# Changes to an antibody Fv against an Endogonaceae ribosomal protein/NADH dehydrogenase domain-containing protein

Target sequence: MSKTALLERLTTGLGATKINPSVRKVSLVYSFKGKHNCMGAKHFRRRNLPRLRYANPSVEFIVTKSQVETIVPTLTIEFADETKKVFEVPRMRSEAICRQLLEVAAAESM

Starting Fv, numbered sequentially along each chain: VH: QVQLQQSGADLVRPGASVKLSCTASGFIFTKRYMHWVKQRPEQGLEWIGRIAPKNGNTKYAPKFQDKATLTADTSSNTAYLQLSSLTSEDTAVYYCGRGLYIDSWGQGTTLTVSS VL: DIVMTQSQKLMSTSVGDRVSITCKASQIIRVQVAWYQQKPGQSPKPLIYLALIRFTGVPDRFTGSGSGTDFTLTINNVQSDDLADYFCLQDYSLPLTFGAGTKLELK

Predicted complex (target, then binder):
């Protein structure tokens, strides 16, 4: 893949946007063996998360995978004021997971 | 290097008050919660409360609402735990801790309440 | 208040073993559990948060699992330096509450 094609994939599509600078960290935990429960989280990690990382280099993005099938996939957003929002995302499509994040963490005029 | 330096061991009489301190370095003090935790051998770890140093907002465990007062001084990067009306039940090691998940702990302050 | 129950107070093990320490919450708390190690005379050392995520510097042989009410800290290839007390903590709701601890010792 050419350098230009890679940059286009990182800069276009859902997740290729700056988020609110008050967001300090985004953590995703899911199960490697989670099947239907974790398919959307897996796709979110693969498709949307690279765009978010590229657009928001000051935000820490953590992904941890578990070997246990009983894990409910969970997205946690931590803010600079030490508040947080926690979303269980079982059986959600990757786009819905990303929109949930963007809704909570949308950049606003300051 | 994140450090939480606590005040030294203290011996106090029943009925008195004491103020324990925790001085922070290596991070921006006003951006992180500061927690206080009590430890006794038979009772384990008990969360006392937390303070947001930026605005002084506090949350307490119900057990400690009438016992403990948390304050912070942003000019000295120091959090304080005041304990009132001391009894032998207050004899313990007290820790300060930083942040959402308590990701850094002070060395602990041993408080002994005895005559 | 959410009660965190560590049903094993003491576990005996040998160097090289795999050990699982459990913690059960009195209600569903999603993944909002942290784990700490404490040696005599020392402050707690952070190991795991959000049930699964290692704090920086924690060796890979420490892994966390669970969601809902049942949580496990697993130590693979136990070393003598791992002999300590282990506590879980829930951060789902205030007041924050700790498990009573599990002491890990040599057989």
């Amino acid at each position: 893949m050419s350098k230009t094609a890679l940059l286009e994939r990182l800069t276009t599509g859902l997740g290729a946007t700056k988020i609110n600078p008050s967001v300090r960290k985004v953590s995703l935990v899911y199960s490697f063996k989670g099947k239907h429960n974790c398919m959307g989280a897996k796709h979110f990690r693969r498709r949307n998360l690279p765009r978010l990382r590229y657009a928001n280099p000051s935000v820490e993005f953590i992904v941890t995978k578990s070997q246990v099938e009983t894990i409910v996939p969970t997205l946690t957003i931590e803010f600079a004021d030490e508040t947080k929002k926690v979303f269980e995302v079982p059986r959600m499509r990757s786009e819905a997971i990303c929109r949930q994040l963007l809704e909570v963490a949308a950049a606003e005029s300051m | 290097q994140v450090q939480l330096q606590q005040s030294g061991a203290d011996l106090v009489r029943p009925g008195a008050s004491v103020k324990l301190s925790c001085t922070a370095s290596g991070f921006i003090f006003t951006k992180r919660y500061m927690h206080w935790v009590k430890q006794r051998p038979e009772q384990g770890l008990e969360w006392i409360g937390r303070i947001a140093p930026k605005n002084g907002n506090t949350k307490y465990a119900p057990k400690f609402q009438d016992k403990a007062t948390l304050t912070a001084d942003t000019s000295s990067n120091t959090a304080y735990l005041q304990l009132s009306s001391l009894t032998s039940e207050d004899t313990a090691v007290y820790y300060c801790g930083r942040g959402l998940y308590i990701d850094s702990w002070g060395q602990g302050t041993t408080l002994t309440v005895s005559s | 208040d959410i009660v965190m129950t560590q049903s094993q107070k003491l576990m005996s093990t040998s160097v090289g073993d795999r050990v699982s320490i459990t913690c059960k919450a009195s209600q569903i708390i999603r993944v909002q559990v942290a784990w700490y190690q404490q040696k005599p005379g020392q402050s707690p050392k952070p190991l795991i948060y959000l049930a699964l995520i290692r704090f920086t510097g924690v060796p890979d042989r420490f892994t966390g699992s669970g969601s809902g009410t049942d949580f496990t800290l697993t130590i693979n290839n136990v070393q003598s330096d791992d002999l300590a007390d282990y506590f879980c903590l829930q951060d789902y709701s205030l007041p924050l509450t700790f498990g009573a601890g599990t002491k890990l010792e040599l057989k």

Every structure and binding outcome here comes from computation, and none has been measured.

## VH Y33W + VH Y101H

VH Y33W + VH Y101H is expected to lower affinity sharply relative to the starting design, which remains the template. In the template, VH Y33 lies against target E82 and forms a backbone hydrogen bond with it, while VH Y101 packs and hydrogen-bonds with target E78. The variant has no reliable modelled pose, and either change could be responsible.

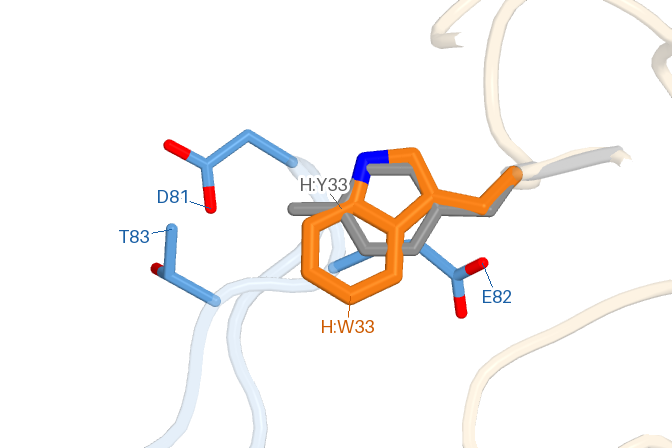
VH Y33W overlaid on the template's pose near target D81, E82 and T83, with the old side chain gray, the new one orange and target residues blue. Here and below, any dashes link polar atoms that lie close in one sampled model; some don't hold up in repeat predictions, and the text doesn't count them.

## VL Q32S

In silico, VL Q32S should leave affinity about the same, and the template is unchanged. The glutamine rests on target V86, whereas the shorter serine only grazes target K84. VL L52 also loses contact with target S66. Neither lost contact seems to contribute much.

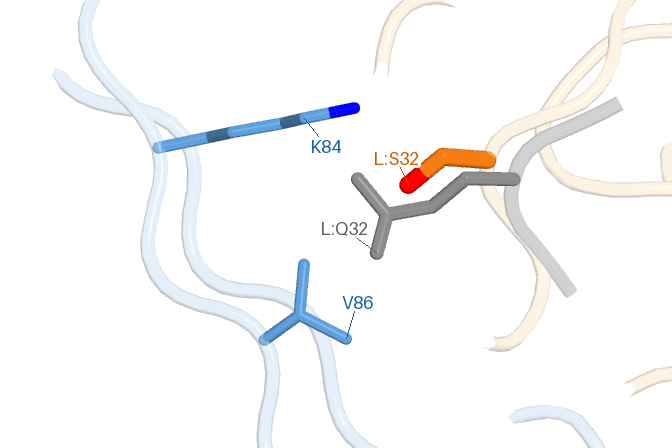
VL Q32S beside target K84 and V86.

## VH R32E + VL Y49E

Were the binder to take on VH R32E + VL Y49E, the predicted result would be a large loss of binding. VH R32 forms a salt bridge with target E82, despite the like charge of target R24 nearby, and VL Y49 hydrogen-bonds to target K25. The variant yields no dependable pose and is dropped. A glutamate at VH 32 could repel target E82, though the VL change may also contribute.

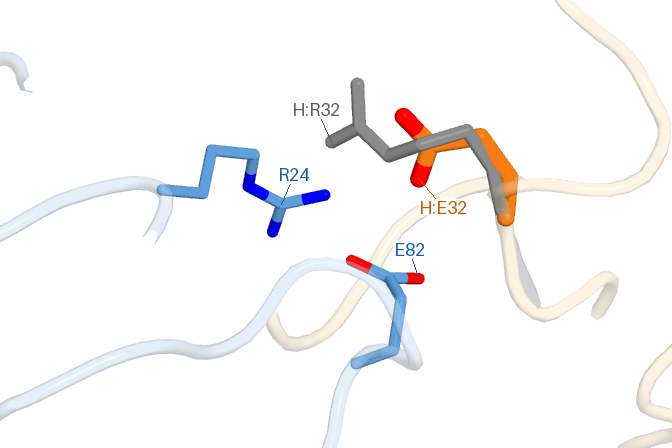
VH R32E overlaid on the template's pose, with target R24 and E82.

## VH K31E + VH Y101D

VH K31E + VH Y101D is expected to weaken binding greatly, so the template stands. VH K31 only brushes target R24, A80 and E82, while VH Y101 is the partner of target E78. The variant's placement is uncertain. Both changes add negative charge near target glutamates, so repulsion is plausible, as is a cost from losing the tyrosine.

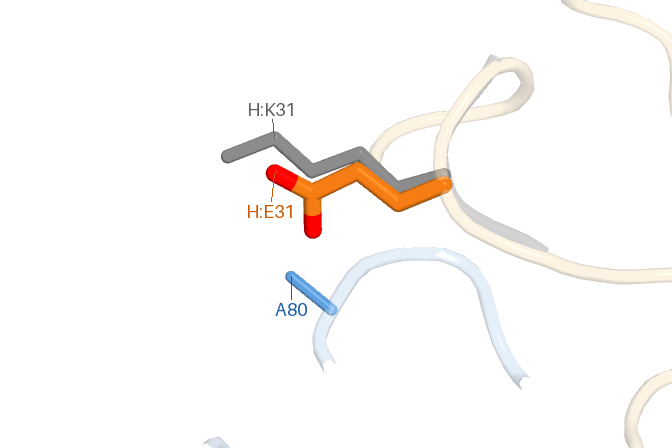
VH K31E overlaid on the template's pose near target A80.

## VH Y101H

In silico, VH Y101H alone should lower affinity steeply, and it is not kept. No credible pose remains. Histidine is shorter than tyrosine and probably cannot reproduce its hydrogen bond and packing with target E78. Losing this tyrosine could account for both earlier variants that replace it, leaving the separate effects of VH Y33W and VH K31E unknown.

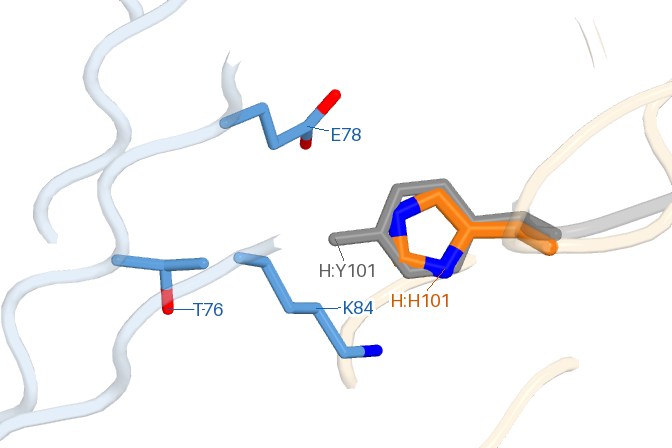
VH Y101H overlaid on the template's pose, with target T76, E78 and K84.

## VL D91W

With VL D91W, the predicted result is a severe loss of binding, and the template keeps its aspartate. VL D91 forms a salt bridge with target K84, while the variant has no trustworthy pose. Tryptophan removes the charge and adds considerable bulk, either of which may disrupt this site.

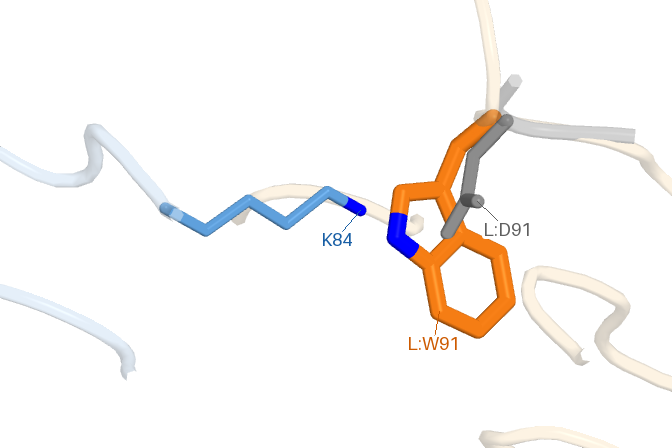
VL D91W overlaid on the template's pose beside target K84.

## VL Y49H + VL I53L

VL Y49H + VL I53L is expected to reduce affinity greatly and is set aside. In the template, VL Y49 hydrogen-bonds to target K25, and VL I53 sits against target V29 and I62. The variant cannot be placed with confidence. Histidine may fall short of the lysine, or leucine's different branching may fit the hydrophobic patch poorly.

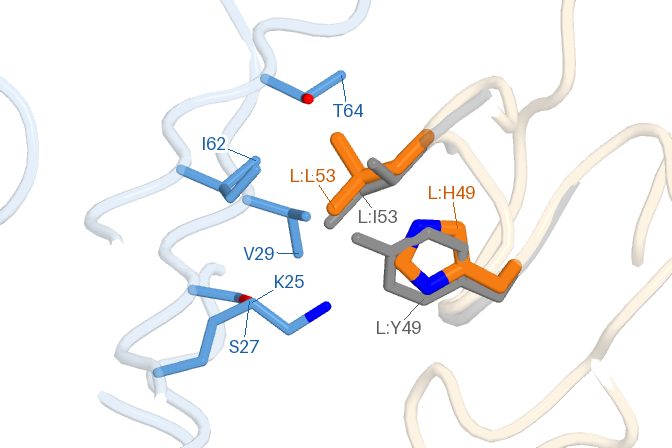
VL Y49H and VL I53L overlaid on the template's pose, with target K25, S27, V29, I62 and T64.

## VL L96E

In silico, VL L96E should raise affinity, and this variant becomes the template. Neither leucine nor glutamate at this CDR-L3 position touches the target consistently, so the contacts do not explain the gain.

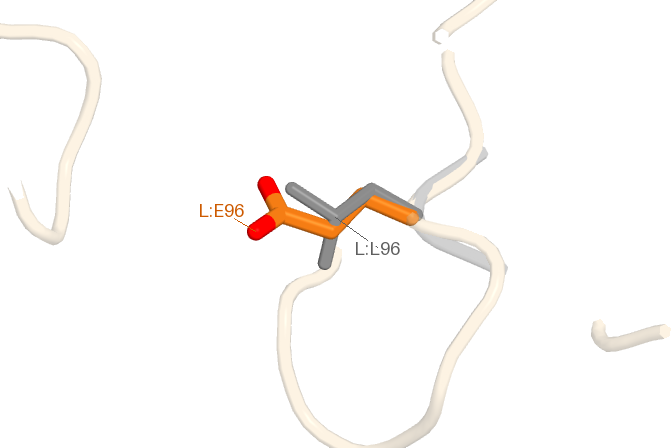
VL L96E, with no target residue close enough to be drawn.

## VH Y33N + VL Q32D

Were the binder to take on VH Y33N + VL Q32D, the predicted result would be better binding. Both changes enter the template. VH N33 gives up the tyrosine's packing on target E82 but keeps the backbone hydrogen bond. VL Q32, which in the outgoing template only skims target K84 and V86, becomes an aspartate that forms a salt bridge with K84.

Elsewhere, VH Y101 gains packing on target K84, VL V31 loses it on target T74, and VL L52 loses it on target T64 and S66. The new charge pair is a plausible source of the gain and fits the neutral result with serine, but neither change is tested alone.

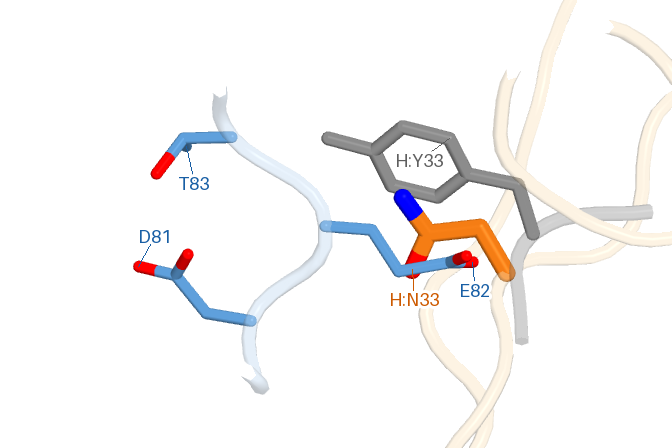
VH Y33N near target D81, E82 and T83.

## VH R32L + VL R30Y

VH R32L + VL R30Y is expected to lower affinity sharply and is not adopted. It removes the arginine that pairs with target E82 and the one that lies across target V86 and E88, leaving no reliable pose. Both variants that replace VH R32 fare badly, which suggests that its salt bridge matters, although each carries a second change.

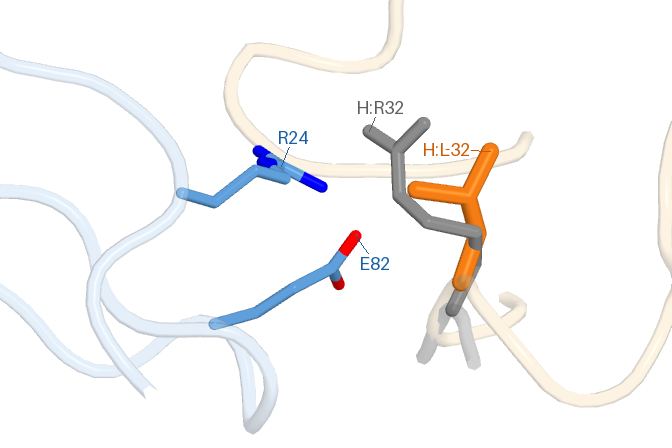
VH R32L with target R24 and E82.

## VL V31I

In silico, VL V31I should raise affinity, and it joins the template. The valine makes only glancing contact with target T74 and V86, whereas isoleucine packs against T74. VL S67 also regains packing on target V72. The extra carbon probably fills a small gap while preserving valine's β-branched shape.

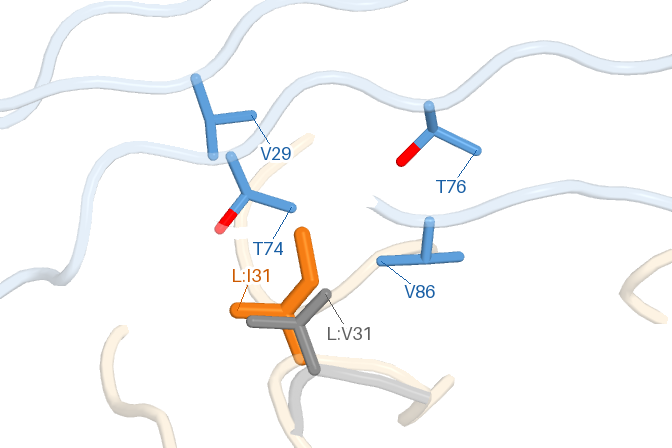
VL V31I among target V29, T74, T76 and V86.

## VH G99R

With VH G99R, the predicted result is a large loss of binding, so the glycine stays. VH G99 hardly reaches target E82. The arginine forms salt bridges with target E78 and E82, and both it and VH N33 pack against E82, but its charge lies close to target K25.

Meanwhile, VH Y101 loses its hydrogen bond and packing with target E78, and VH R32 loses its packing on target E82. The new salt bridges appear to come at the expense of more valuable contacts.

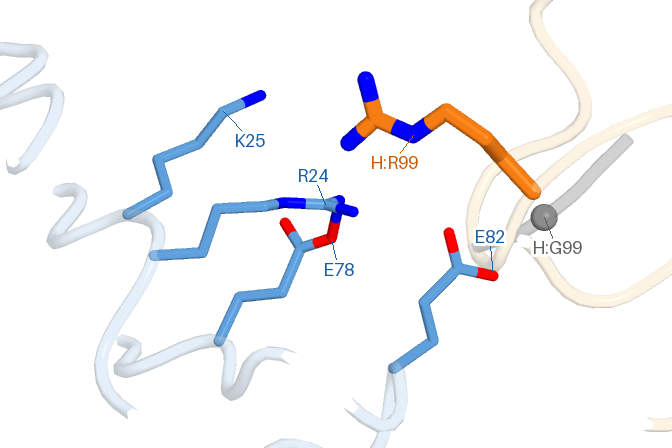
VH G99R with target R24, K25, E78 and E82.

## VL L52G

VL L52G is expected to lower affinity, and the template is retained. The leucine rests against target I71, while glycine merely grazes target T64. Losing that hydrophobic contact is a likely cost.

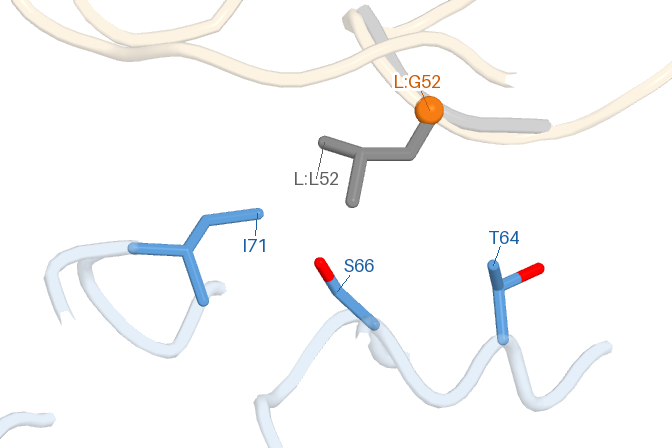
VL L52G near target T64, S66 and I71.

## VH L100F

In silico, VH L100F should lower affinity greatly, and it is not carried forward. VH L100 packs on target E78 and E82 and forms a backbone hydrogen bond with E82. Phenylalanine extends the packing to target T83 and K84, but the hydrogen bond disappears. New contacts of VH R32 with target R24 and VH N33 with target E82 do not compensate. The larger ring may push CDR-H3 out of position.

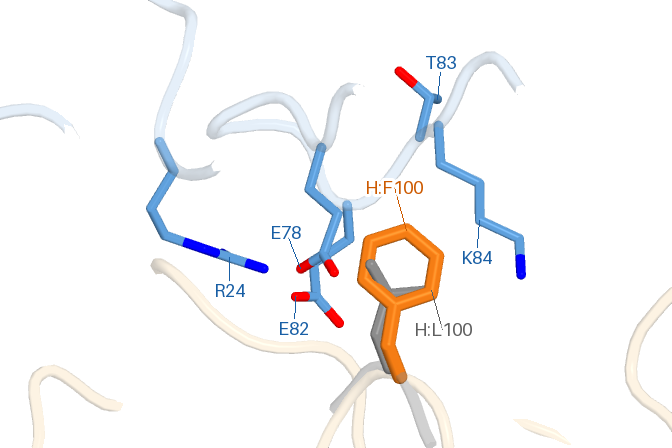
VH L100F with target R24, E78, E82, T83 and K84.

## VL L52R

Were the binder to take on VL L52R, the predicted result would be a large loss of binding, so the leucine remains. Arginine still packs on target I71, and VH N33 gains contact with target E82. However, VL R30 loses its packing on target E88, and VL S67 on target V72. Together with the glycine result, this suggests that the site suits a medium-sized hydrophobic side chain, and that a long, charged one disturbs neighboring contacts.

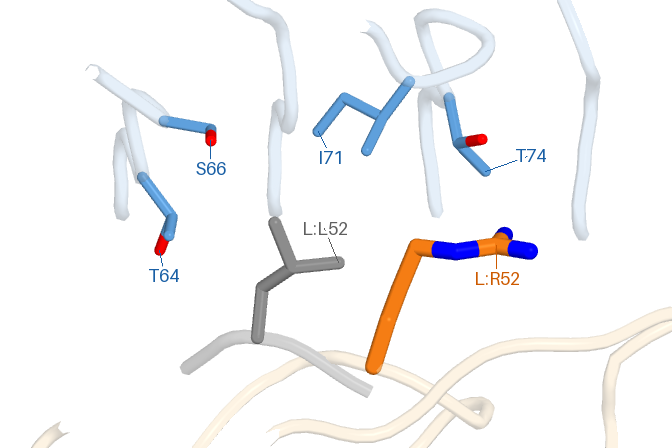
VL L52R with target T64, S66, I71 and T74.

## The final design

The best design carries VH Y33N + VL V31I + VL Q32D + VL L96E. It is predicted to bind far better than the starting Fv, with a confidently modelled interface.

Final sequence: VH: QVQLQQSGADLVRPGASVKLSCTASGFIFTKRNMHWVKQRPEQGLEWIGRIAPKNGNTKYAPKFQDKATLTADTSSNTAYLQLSSLTSEDTAVYYCGRGLYIDSWGQGTTLTVSS VL: DIVMTQSQKLMSTSVGDRVSITCKASQIIRIDVAWYQQKPGQSPKPLIYLALIRFTGVPDRFTGSGSGTDFTLTINNVQSDDLADYFCLQDYSLPETFGAGTKLELK

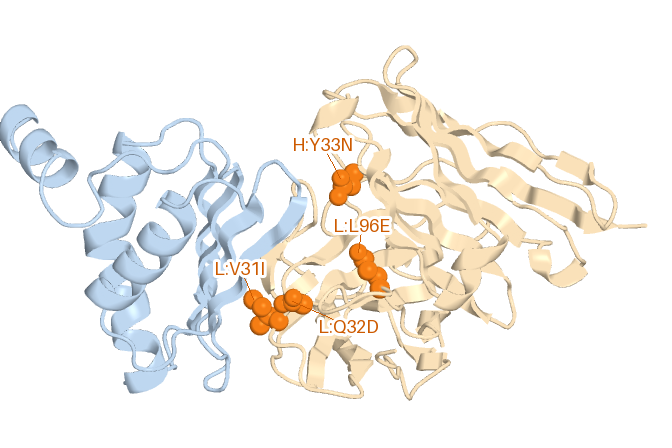
The final complex, with the target pale blue, the binder pale orange and the changed side chains as orange spheres.

## What the predictions favor

At target E78 and E82, the predictions favor tyrosine at VH 101, leucine at VH 100 and glycine at VH 99, each supported by a single change. Arginine at VH 32 supplies the salt bridge to target E82, and asparagine suffices for the backbone hydrogen bond at VH 33, though this evidence comes from paired changes.

Target K84 favors acidic partners, namely aspartate at VL 91 and probably at VL 32. Glutamate at VL 96 is also favored, without a clear structural reason.

Along the target's strands and adjoining loop, the predictions favor medium-sized aliphatic side chains: isoleucine at VL 31 against target T74, and leucine at VL 52 against target I71. VL Y49 at target K25, VL I53 at target V29 and I62, and VL R30 at target V86 and E88 are worth keeping, although none is changed alone.

The predictions disfavor extra bulk at VH 99, VH 100 and VL 91, replacement of VH Y101, and glycine or arginine at VL 52. Above all, they weigh against adding contacts at the cost of the existing hydrogen bonds to target E78 and E82.